Biochemist: The target is a nucleotidyltransferase substrate binding protein from Pseudomonadota, or possibly one domain of it. Its sequence is: MNLTPDLRRRLQRLTTLARKELQHLRITDDRLFSSPFDAQRAASLDSDIELSERVDAFVARFGRLQDTLGDKLLPAWLAAHGEKTATFIENLDRAEQLGLVEDAQAWIDMRRLRNQMIHEYVEDPVVLASALQAGHAFVPTLLYTVERLTD

The starting design is a 93-residue minibinder: MRPIYKIKIDFAKKLIKVLKFIYDNVKKYSNKELNEKIDILKVLMRIYEKEFKEVSDNIKDDDDAEYNDHLVKILVDLYELYRAAKRELRRRA

Here is the predicted structure of the unmutated complex.
Amino acid sequence: MNLTPDLRRRLQRLTTLARKELQHLRITDDRLFSSPFDAQRAASLDSDIELSERVDAFVARFGRLQDTLGDKLLPAWLAAHGEKTATFIENLDRAEQLGLVEDAQAWIDMRRLRNQMIHEYVEDPVVLASALQAGHAFVPTLLYTVERLTD
Amino acid sequence: MRPIYKIKIDFAKKLIKVLKFIYDNVKKYSNKELNEKIDILKVLMRIYEKEFKEVSDNIKDDDDAEYNDHLVKILVDLYELYRAAKRELRRRA
């Protein structure tokens, strides 16, 4: 169902990008969450520059991969396979039916979580720690979809 | 934040508040009424996704980035309303 050269090139480029972004996310994920990220670690971010930089990298990479998959690769994949593309959530619903996404609700939850990580970084260590730990728990969800869309 | 962004955010927040009130009563609507409301949500989602993409592709300063984060928040709210409406239709089927 890959009917145009332009769509094939876009899919190849997006596939390469998604795999690279996943690789980078997994490195930071492994380093940051070698032990659970609790409120004590979150409270130390003001004084622990190295930890702060790792958190920044995780948040950026989590959001970047999520955006690449949800807003770029998934729509391109659907178009290439003869599916219509629509809004973010409509594409996720279809992707779930096709087995490309495990749970469309999880992707909405991930977008909400991304905002929490960005906005709560400065304000509440307890909320930040909880958001980071939840983000870590979503990494396998992103991995699953990368594997399904790039096979 | 740029005044135009603040105006757009304030409007979107008021719109979401009205929509949340309407969709809190999702079980009261007929299937036809519910599908009509889903169609409105689709239009709104398309409008804000277009704005989000345009801002995301052209971020030049902190005001743009902050506005873009607010657009994500608006979209998440719209997605939740859409999912609630679709869930009710599925329950009835």

Where does it sit?

Structural biologist: Its second and third helices lie against a mostly helical site, where the target's hydrophobic Phe88, Ile89 and Ile108 are bordered by charged residues such as Glu90, Asp93 and Arg112. All structures and binding effects here are computed, not measured. Each trial mutates the best binder so far, which we call the template.

Biochemist: With glutamate 49 to aspartate and valine 76 to methionine, is binding predicted to be tighter?

Structural biologist: No, far weaker. In the template, Glu49 hydrogen-bonds to the backbone of target Phe88, and Val76 rests against target Ile108 and Arg112. The variant cannot be placed reliably, so shorter reach at 49 and crowding at 76 are only possibilities.

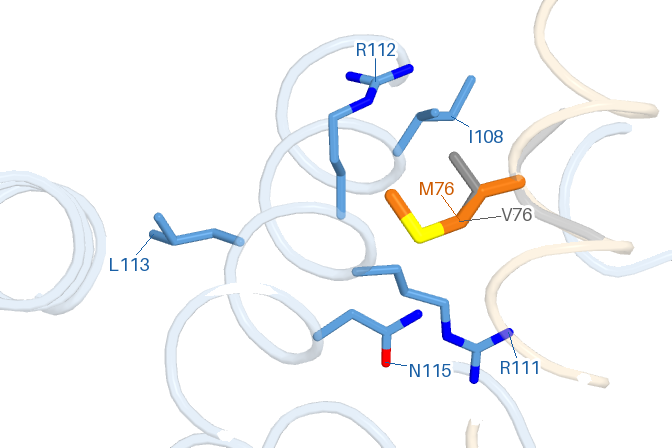
Valine 76 to methionine is overlaid on the template's pose, with the old side chain gray, the new one orange and target residues, including Ile108 and Arg112, blue. In every panel, a dashed line is a polar contact in that particular model; only those that persist from model to model count as bonds in the text.

Biochemist: Are glutamate 49 to isoleucine and tyrosine 82 to lysine worth making?

Structural biologist: Probably not; predicted binding falls sharply, with no dependable pose. Isoleucine cannot make Glu49's hydrogen bond, and lysine replaces a ring that lies against target Ile89 and Glu90. Either loss could matter.

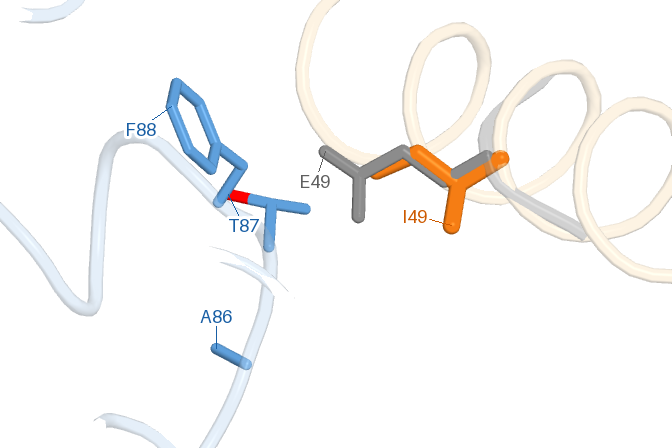
Glutamate 49 to isoleucine is overlaid on the template's pose beside target Thr87 and Phe88.

Biochemist: Is the variant with phenylalanine 52 to tryptophan and tyrosine 79 to phenylalanine predicted to bind more strongly?

Structural biologist: No, more weakly. Phe52 only grazes target Asp71, whereas Trp52 meets target Phe88 and Arg111. Phe79 keeps target Ile89 and Ile108 but leaves Phe88. The binder shifts, losing Met45's contacts with target Thr87 and Ile89 and Lys42's salt bridge to target Glu90, which may outweigh the gains.

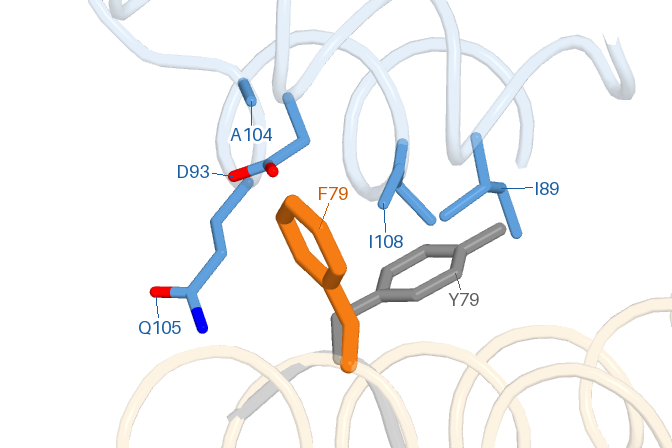
Tyrosine 79 to phenylalanine is shown in the variant's pose with target Ile89, Asp93 and Ile108.

Biochemist: Are methionine 45 to arginine and glutamate 80 to leucine favourable or unfavourable?

Structural biologist: Unfavourable, by prediction. The binder adopts a different pose, with Arg45 pairing with target Glu120 and Leu80 against target Asp56, Val59 and Ala60. Met45's nonpolar packing and Glu80's bonds to target Gln105 and Arg112 are gone, so these may help hold the original orientation.

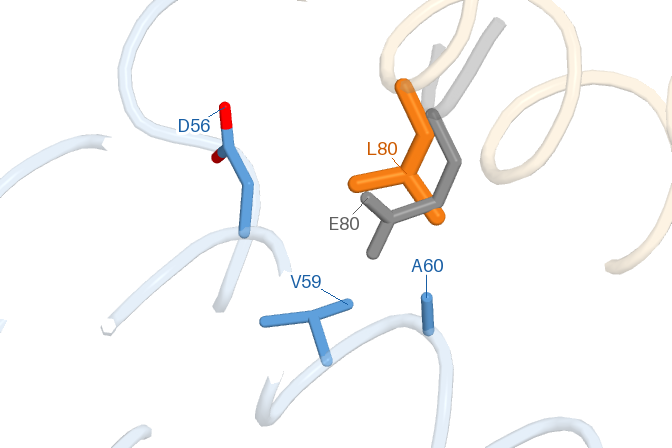
Glutamate 80 to leucine is shown in the variant's pose with target Asp56, Val59 and Ala60.

Biochemist: How would you categorise glutamate 49 to glutamine with aspartate 69 to glutamine?

Structural biologist: As strongly affinity-reducing in the prediction, with no trustworthy placement. The template's Asp69 only brushes the target. Glutamine keeps Glu49's length but lacks its charge, which could weaken the bond to the target backbone, though the two mutations aren't separated.

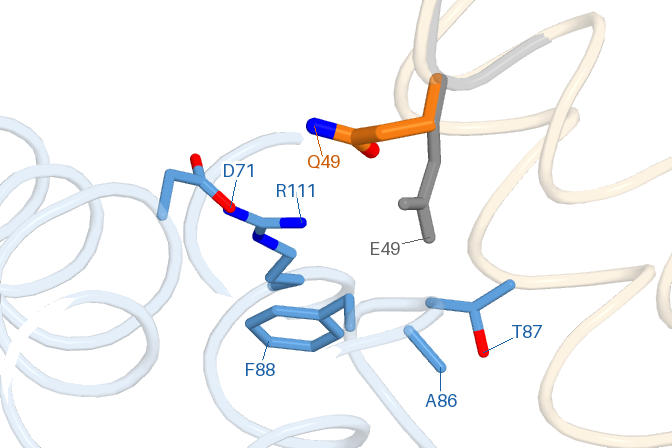
Glutamate 49 to glutamine is overlaid on the template's pose near target Thr87, Phe88 and Arg111.

Biochemist: Do methionine 45 to phenylalanine and phenylalanine 52 to tyrosine tighten the modelled binding?

Structural biologist: No; it is much weaker, and the pose is uncertain. A rigid ring may fit poorly where flexible Met45 lies over target Thr87 and Ile89, but the added hydroxyl at binder position 52 could also contribute.

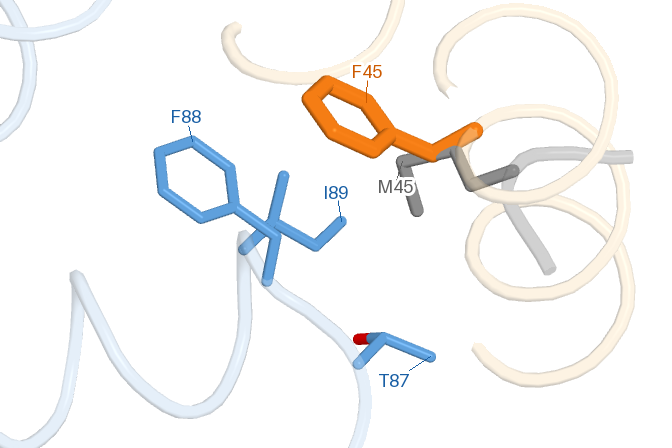
Methionine 45 to phenylalanine is shown with target Thr87, Phe88 and Ile89.

Biochemist: What about lysine 42 to glutamate with glutamate 49 to threonine? Worth it?

Structural biologist: Probably not; a large drop is predicted, and no convincing complex emerges. Reversing Lys42's charge would turn attraction to target Glu90 into repulsion, while threonine may be too short to reach the backbone of target Phe88.

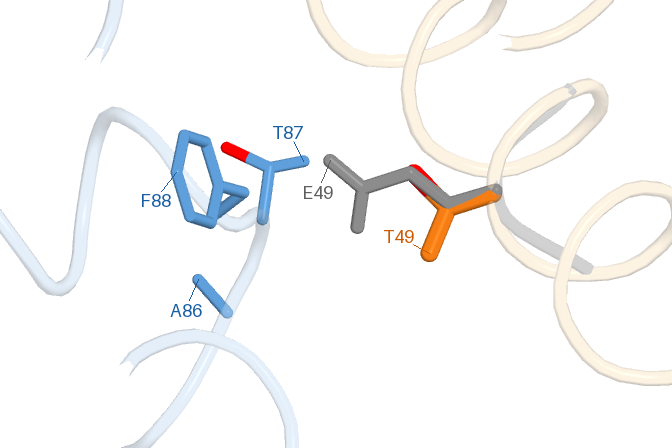
Glutamate 49 to threonine is overlaid on the template's pose beside target Thr87 and Phe88.

Biochemist: Is stronger binding predicted for arginine 2 to lysine with aspartate 69 to tyrosine?

Structural biologist: Yes, it appears stronger, and this variant becomes the template. Where Asp69 hardly reaches the target, Tyr69 lies against target Asn115 and His119 and hydrogen-bonds to Glu120, while its backbone bonds to Asn115. Binder residue 2 makes no lasting contact either way, so the ring's broader coverage is the likelier cause, although it isn't tested alone.

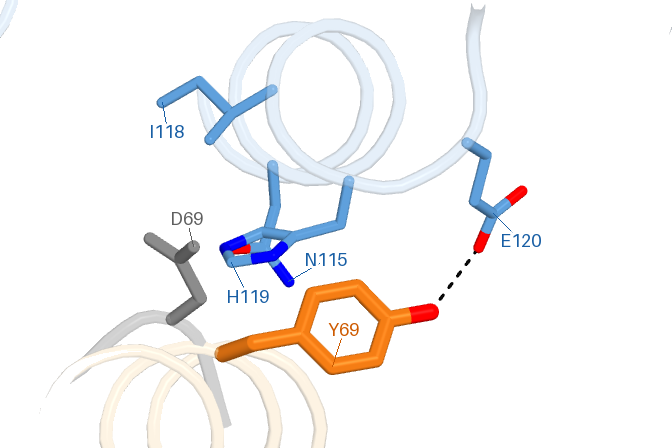
Aspartate 69 to tyrosine is shown with target Asn115, His119 and Glu120.

Biochemist: Would tyrosine 69 to phenylalanine with arginine 83 to proline be favourable?

Structural biologist: Highly unfavourable in the prediction, which finds no reliable pose. Phe69 lacks tyrosine's hydrogen-bonding hydroxyl. Proline gives up Arg83's salt bridge to target Asp93 and its reach across target Ile89, Gln105 and Ile108, and may also distort the binder's third helix.

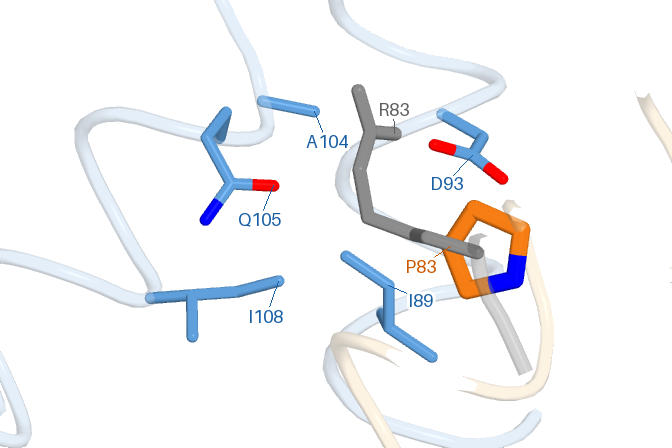
Arginine 83 to proline is overlaid on the template's pose near target Ile89, Asp93 and Ile108.

Biochemist: Which category fits valine 72 to glutamate with valine 76 to glutamate?

Structural biologist: Affinity-reducing, by a wide computed margin. The valines touch target Asn115 and Arg112, respectively. The glutamates keep those contacts and add salt bridges to target Arg114 and Arg112, but binder Tyr69 loses its backbone bond to Asn115. The new charge pairs may not repay the cost of stripping water from the carboxylates.

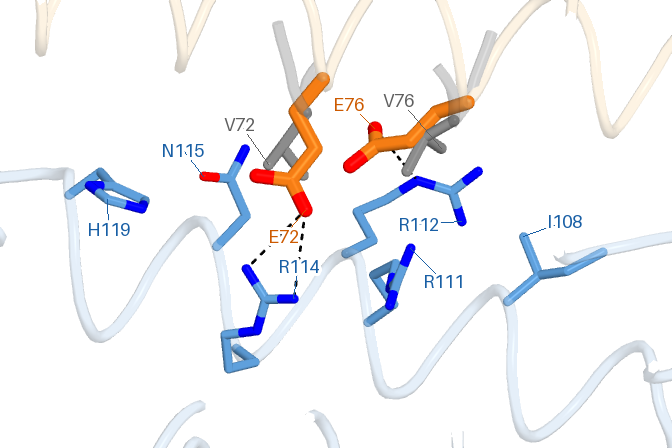
Valines 72 and 76 to glutamate are shown with target Arg112, Arg114 and Asn115.

Biochemist: Should we expect tighter binding from glutamate 49 to aspartate with glutamate 80 to aspartate?

Structural biologist: No, predicted binding is far weaker. Asp49 still bonds to the backbone of target Phe88, and Asp80 still pairs with target Arg112. However, packing against target Thr87, Phe88 and Ile108 is lost at these positions, as are the hydrogen bonds from binder residue 80 to target Gln105 and from Tyr69 to target Glu120. Side-chain length seems to matter at one or both positions.

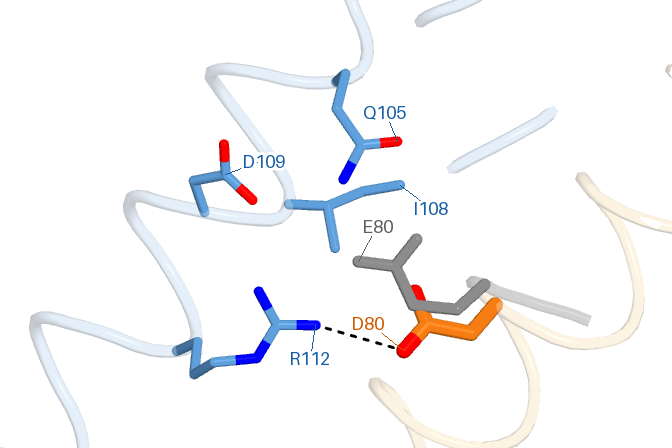
Glutamate 80 to aspartate is shown with target Gln105, Ile108 and Arg112.

Biochemist: Is valine 76 to arginine with arginine 83 to alanine worthwhile?

Structural biologist: Probably not; computed binding drops steeply, leaving the placement in doubt. Arg76 would bring positive charge beside target Arg112, and Ala83 would leave target Ile89 and Ile108 less covered and offer Asp93 no partner. Either might be responsible.

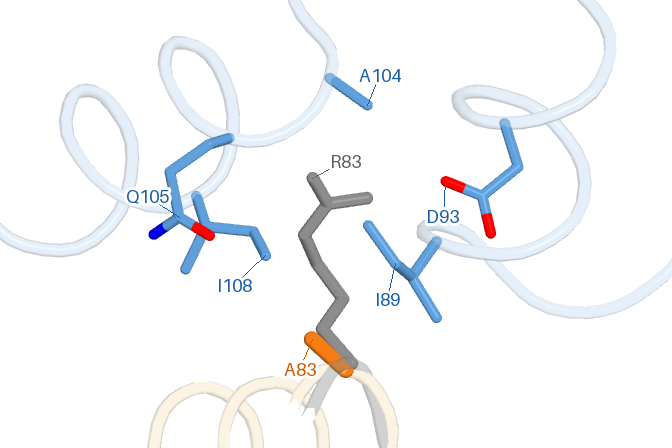
Arginine 83 to alanine is overlaid on the template's pose near target Ile89, Asp93 and Ile108.

Biochemist: Are alanine 12 to isoleucine and phenylalanine 52 to glutamine predicted to strengthen binding?

Structural biologist: Yes, they appear to, and both enter the template. Neither position holds a steady target contact before or after. Elsewhere, binder Val76 gains contact with target Arg111, and Tyr69 loses its bond to target Glu120. The contacts don't really explain this gain.

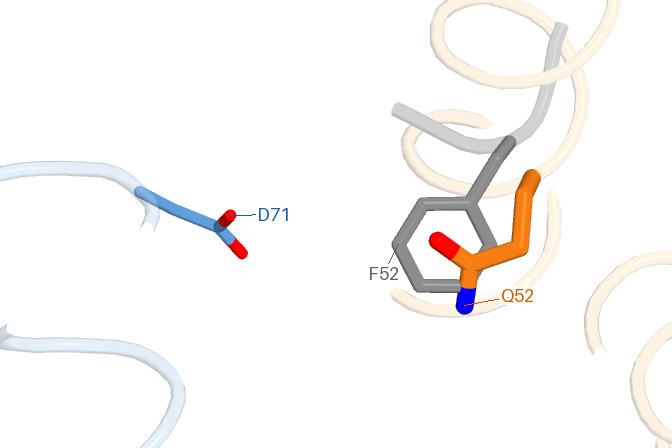
Phenylalanine 52 to glutamine is shown with target Asp71.

Biochemist: Favourable or unfavourable: isoleucine 16 to alanine with arginine 83 to leucine?

Structural biologist: Favourable, by prediction, so both are carried forward. Leu83 gives up arginine's salt bridge to target Asp93 and hydrogen bond to Gln105, but still nestles against target Ile89, Ala104 and Ile108. Binder Arg90 now pairs with Asp93, and binder Arg87 with target Glu96 and Asp103, although Lys42 loses its salt bridge and Glu49 some packing. Leucine may suit this largely nonpolar patch while nearby arginines serve its acidic rim. Binder residue 16 has no lasting target contact, but could contribute indirectly.

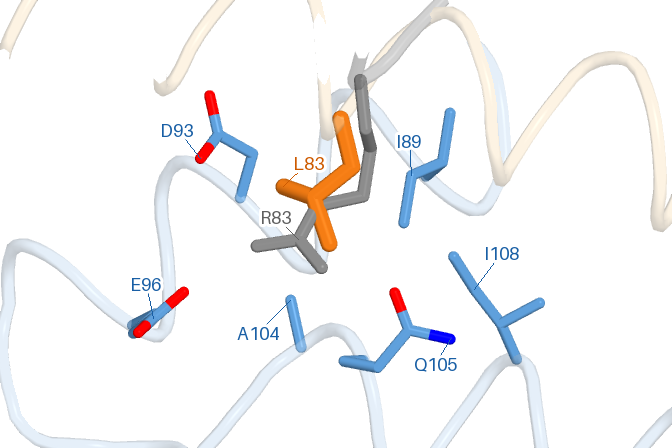
Arginine 83 to leucine is shown with target Ile89, Asp93, Ala104 and Ile108.

Biochemist: How do you classify valine 76 to tyrosine with arginine 90 to leucine?

Structural biologist: As affinity-reducing in the model. Tyr76 keeps valine's contacts with target Arg111 and Arg112 and adds a backbone hydrogen bond, but Leu90 loses the bridge to target Asp93. Despite new salt bridges elsewhere, binder Tyr69 comes away from target Asn115, and binder Glu66 loses its bond to target His119. The bulkier ring may lift that end of the helix, or the lost charge may matter.

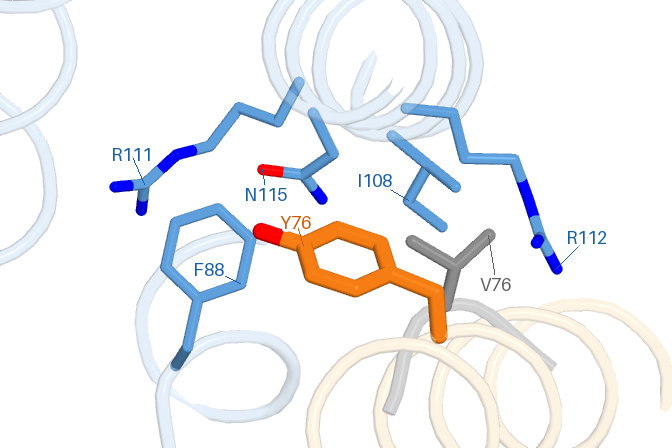
Valine 76 to tyrosine is shown with target Arg111, Arg112 and Asn115.

Biochemist: With arginine 46 to methionine and glutamate 80 to aspartate, is modelled binding tighter?

Structural biologist: No, it is essentially unchanged, and the template stays. Binder residue 46 only skims target Thr87 either way. Asp80 loses contact with target Ile108 but keeps the bonds to Gln105 and Arg112. This hints that Asp49 is the costlier half of the earlier aspartate pair, although the templates differ.

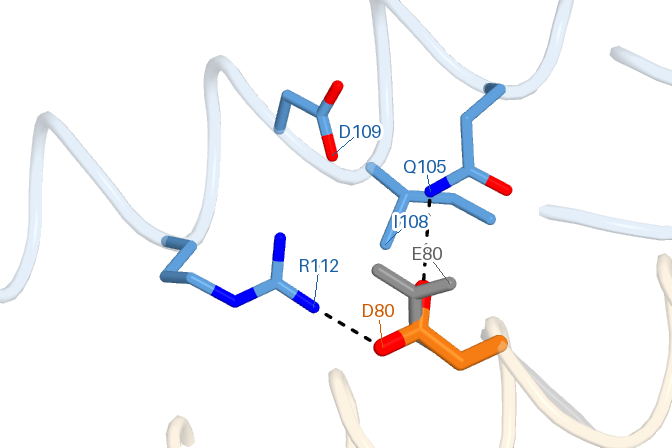
Glutamate 80 to aspartate is shown with target Gln105, Asp109 and Arg112.

Biochemist: Is tyrosine 79 to glutamate with glutamate 80 to aspartate worth a try?

Structural biologist: Probably not; predicted binding falls heavily, with no credible pose. The template's Tyr79 covers target Phe88, Ile89 and Ile108, a poor setting for a carboxylate. Since Asp80 looks tolerated in the previous trial, Glu79 is the likely cause.

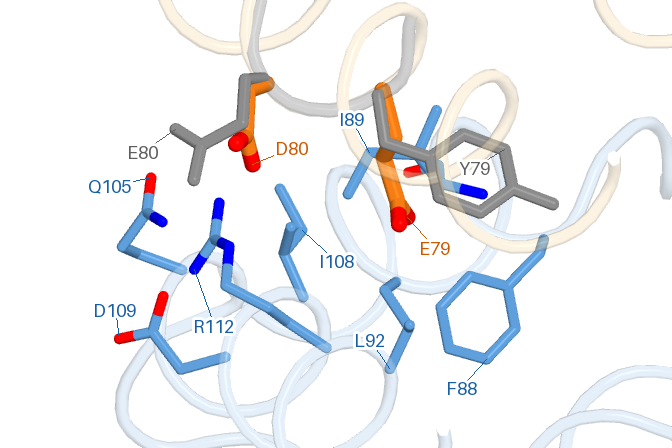
Tyrosine 79 to glutamate and glutamate 80 to aspartate are overlaid on the template's pose near target Phe88, Ile89, Ile108 and Arg112.

Biochemist: Which design comes out best overall?

Structural biologist: The one carrying arginine 2 to lysine, alanine 12 to isoleucine, isoleucine 16 to alanine, phenylalanine 52 to glutamine, aspartate 69 to tyrosine and arginine 83 to leucine. It is predicted to bind far better than the start, with a confidently modelled interface. Its sequence is: MKPIYKIKIDFIKKLAKVLKFIYDNVKKYSNKELNEKIDILKVLMRIYEKEQKEVSDNIKDDDDAEYNYHLVKILVDLYELYLAAKRELRRRA

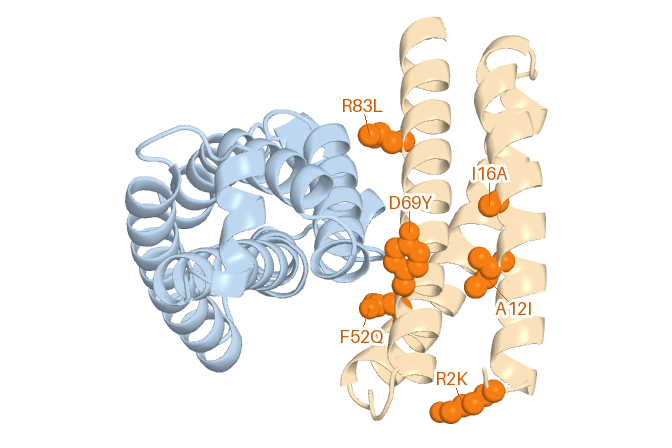
The whole final complex shows the target in pale blue and the binder in pale orange, with side chains that differ from the start as orange spheres.

Biochemist: So what does this target want from a binder?

Structural biologist: The mutations come in pairs, so rules for single positions are inferences. The predictions favour nonpolar cover around target Phe88, Ile89 and Ile108, supplied by the binder's flexible Met45, aromatic Tyr79 and Tyr82, and aliphatic Leu83. They favour glutamate at binder position 49 to reach the target backbone, since every variant replacing it fares far worse, and an acid at 80 that reaches both target Gln105 and Arg112. Along the binder's third helix, they favour tyrosine at 69, compact valines at 72 and 76, and arginines at 87 and 90 facing the target's acidic rim.

They argue against charge at binder positions 45, 72, 76 and 79, rings at 45 and 76, an acid at 42, lysine at 82, and proline or alanine at 83. Extra salt bridges alone are no assurance of better predicted binding.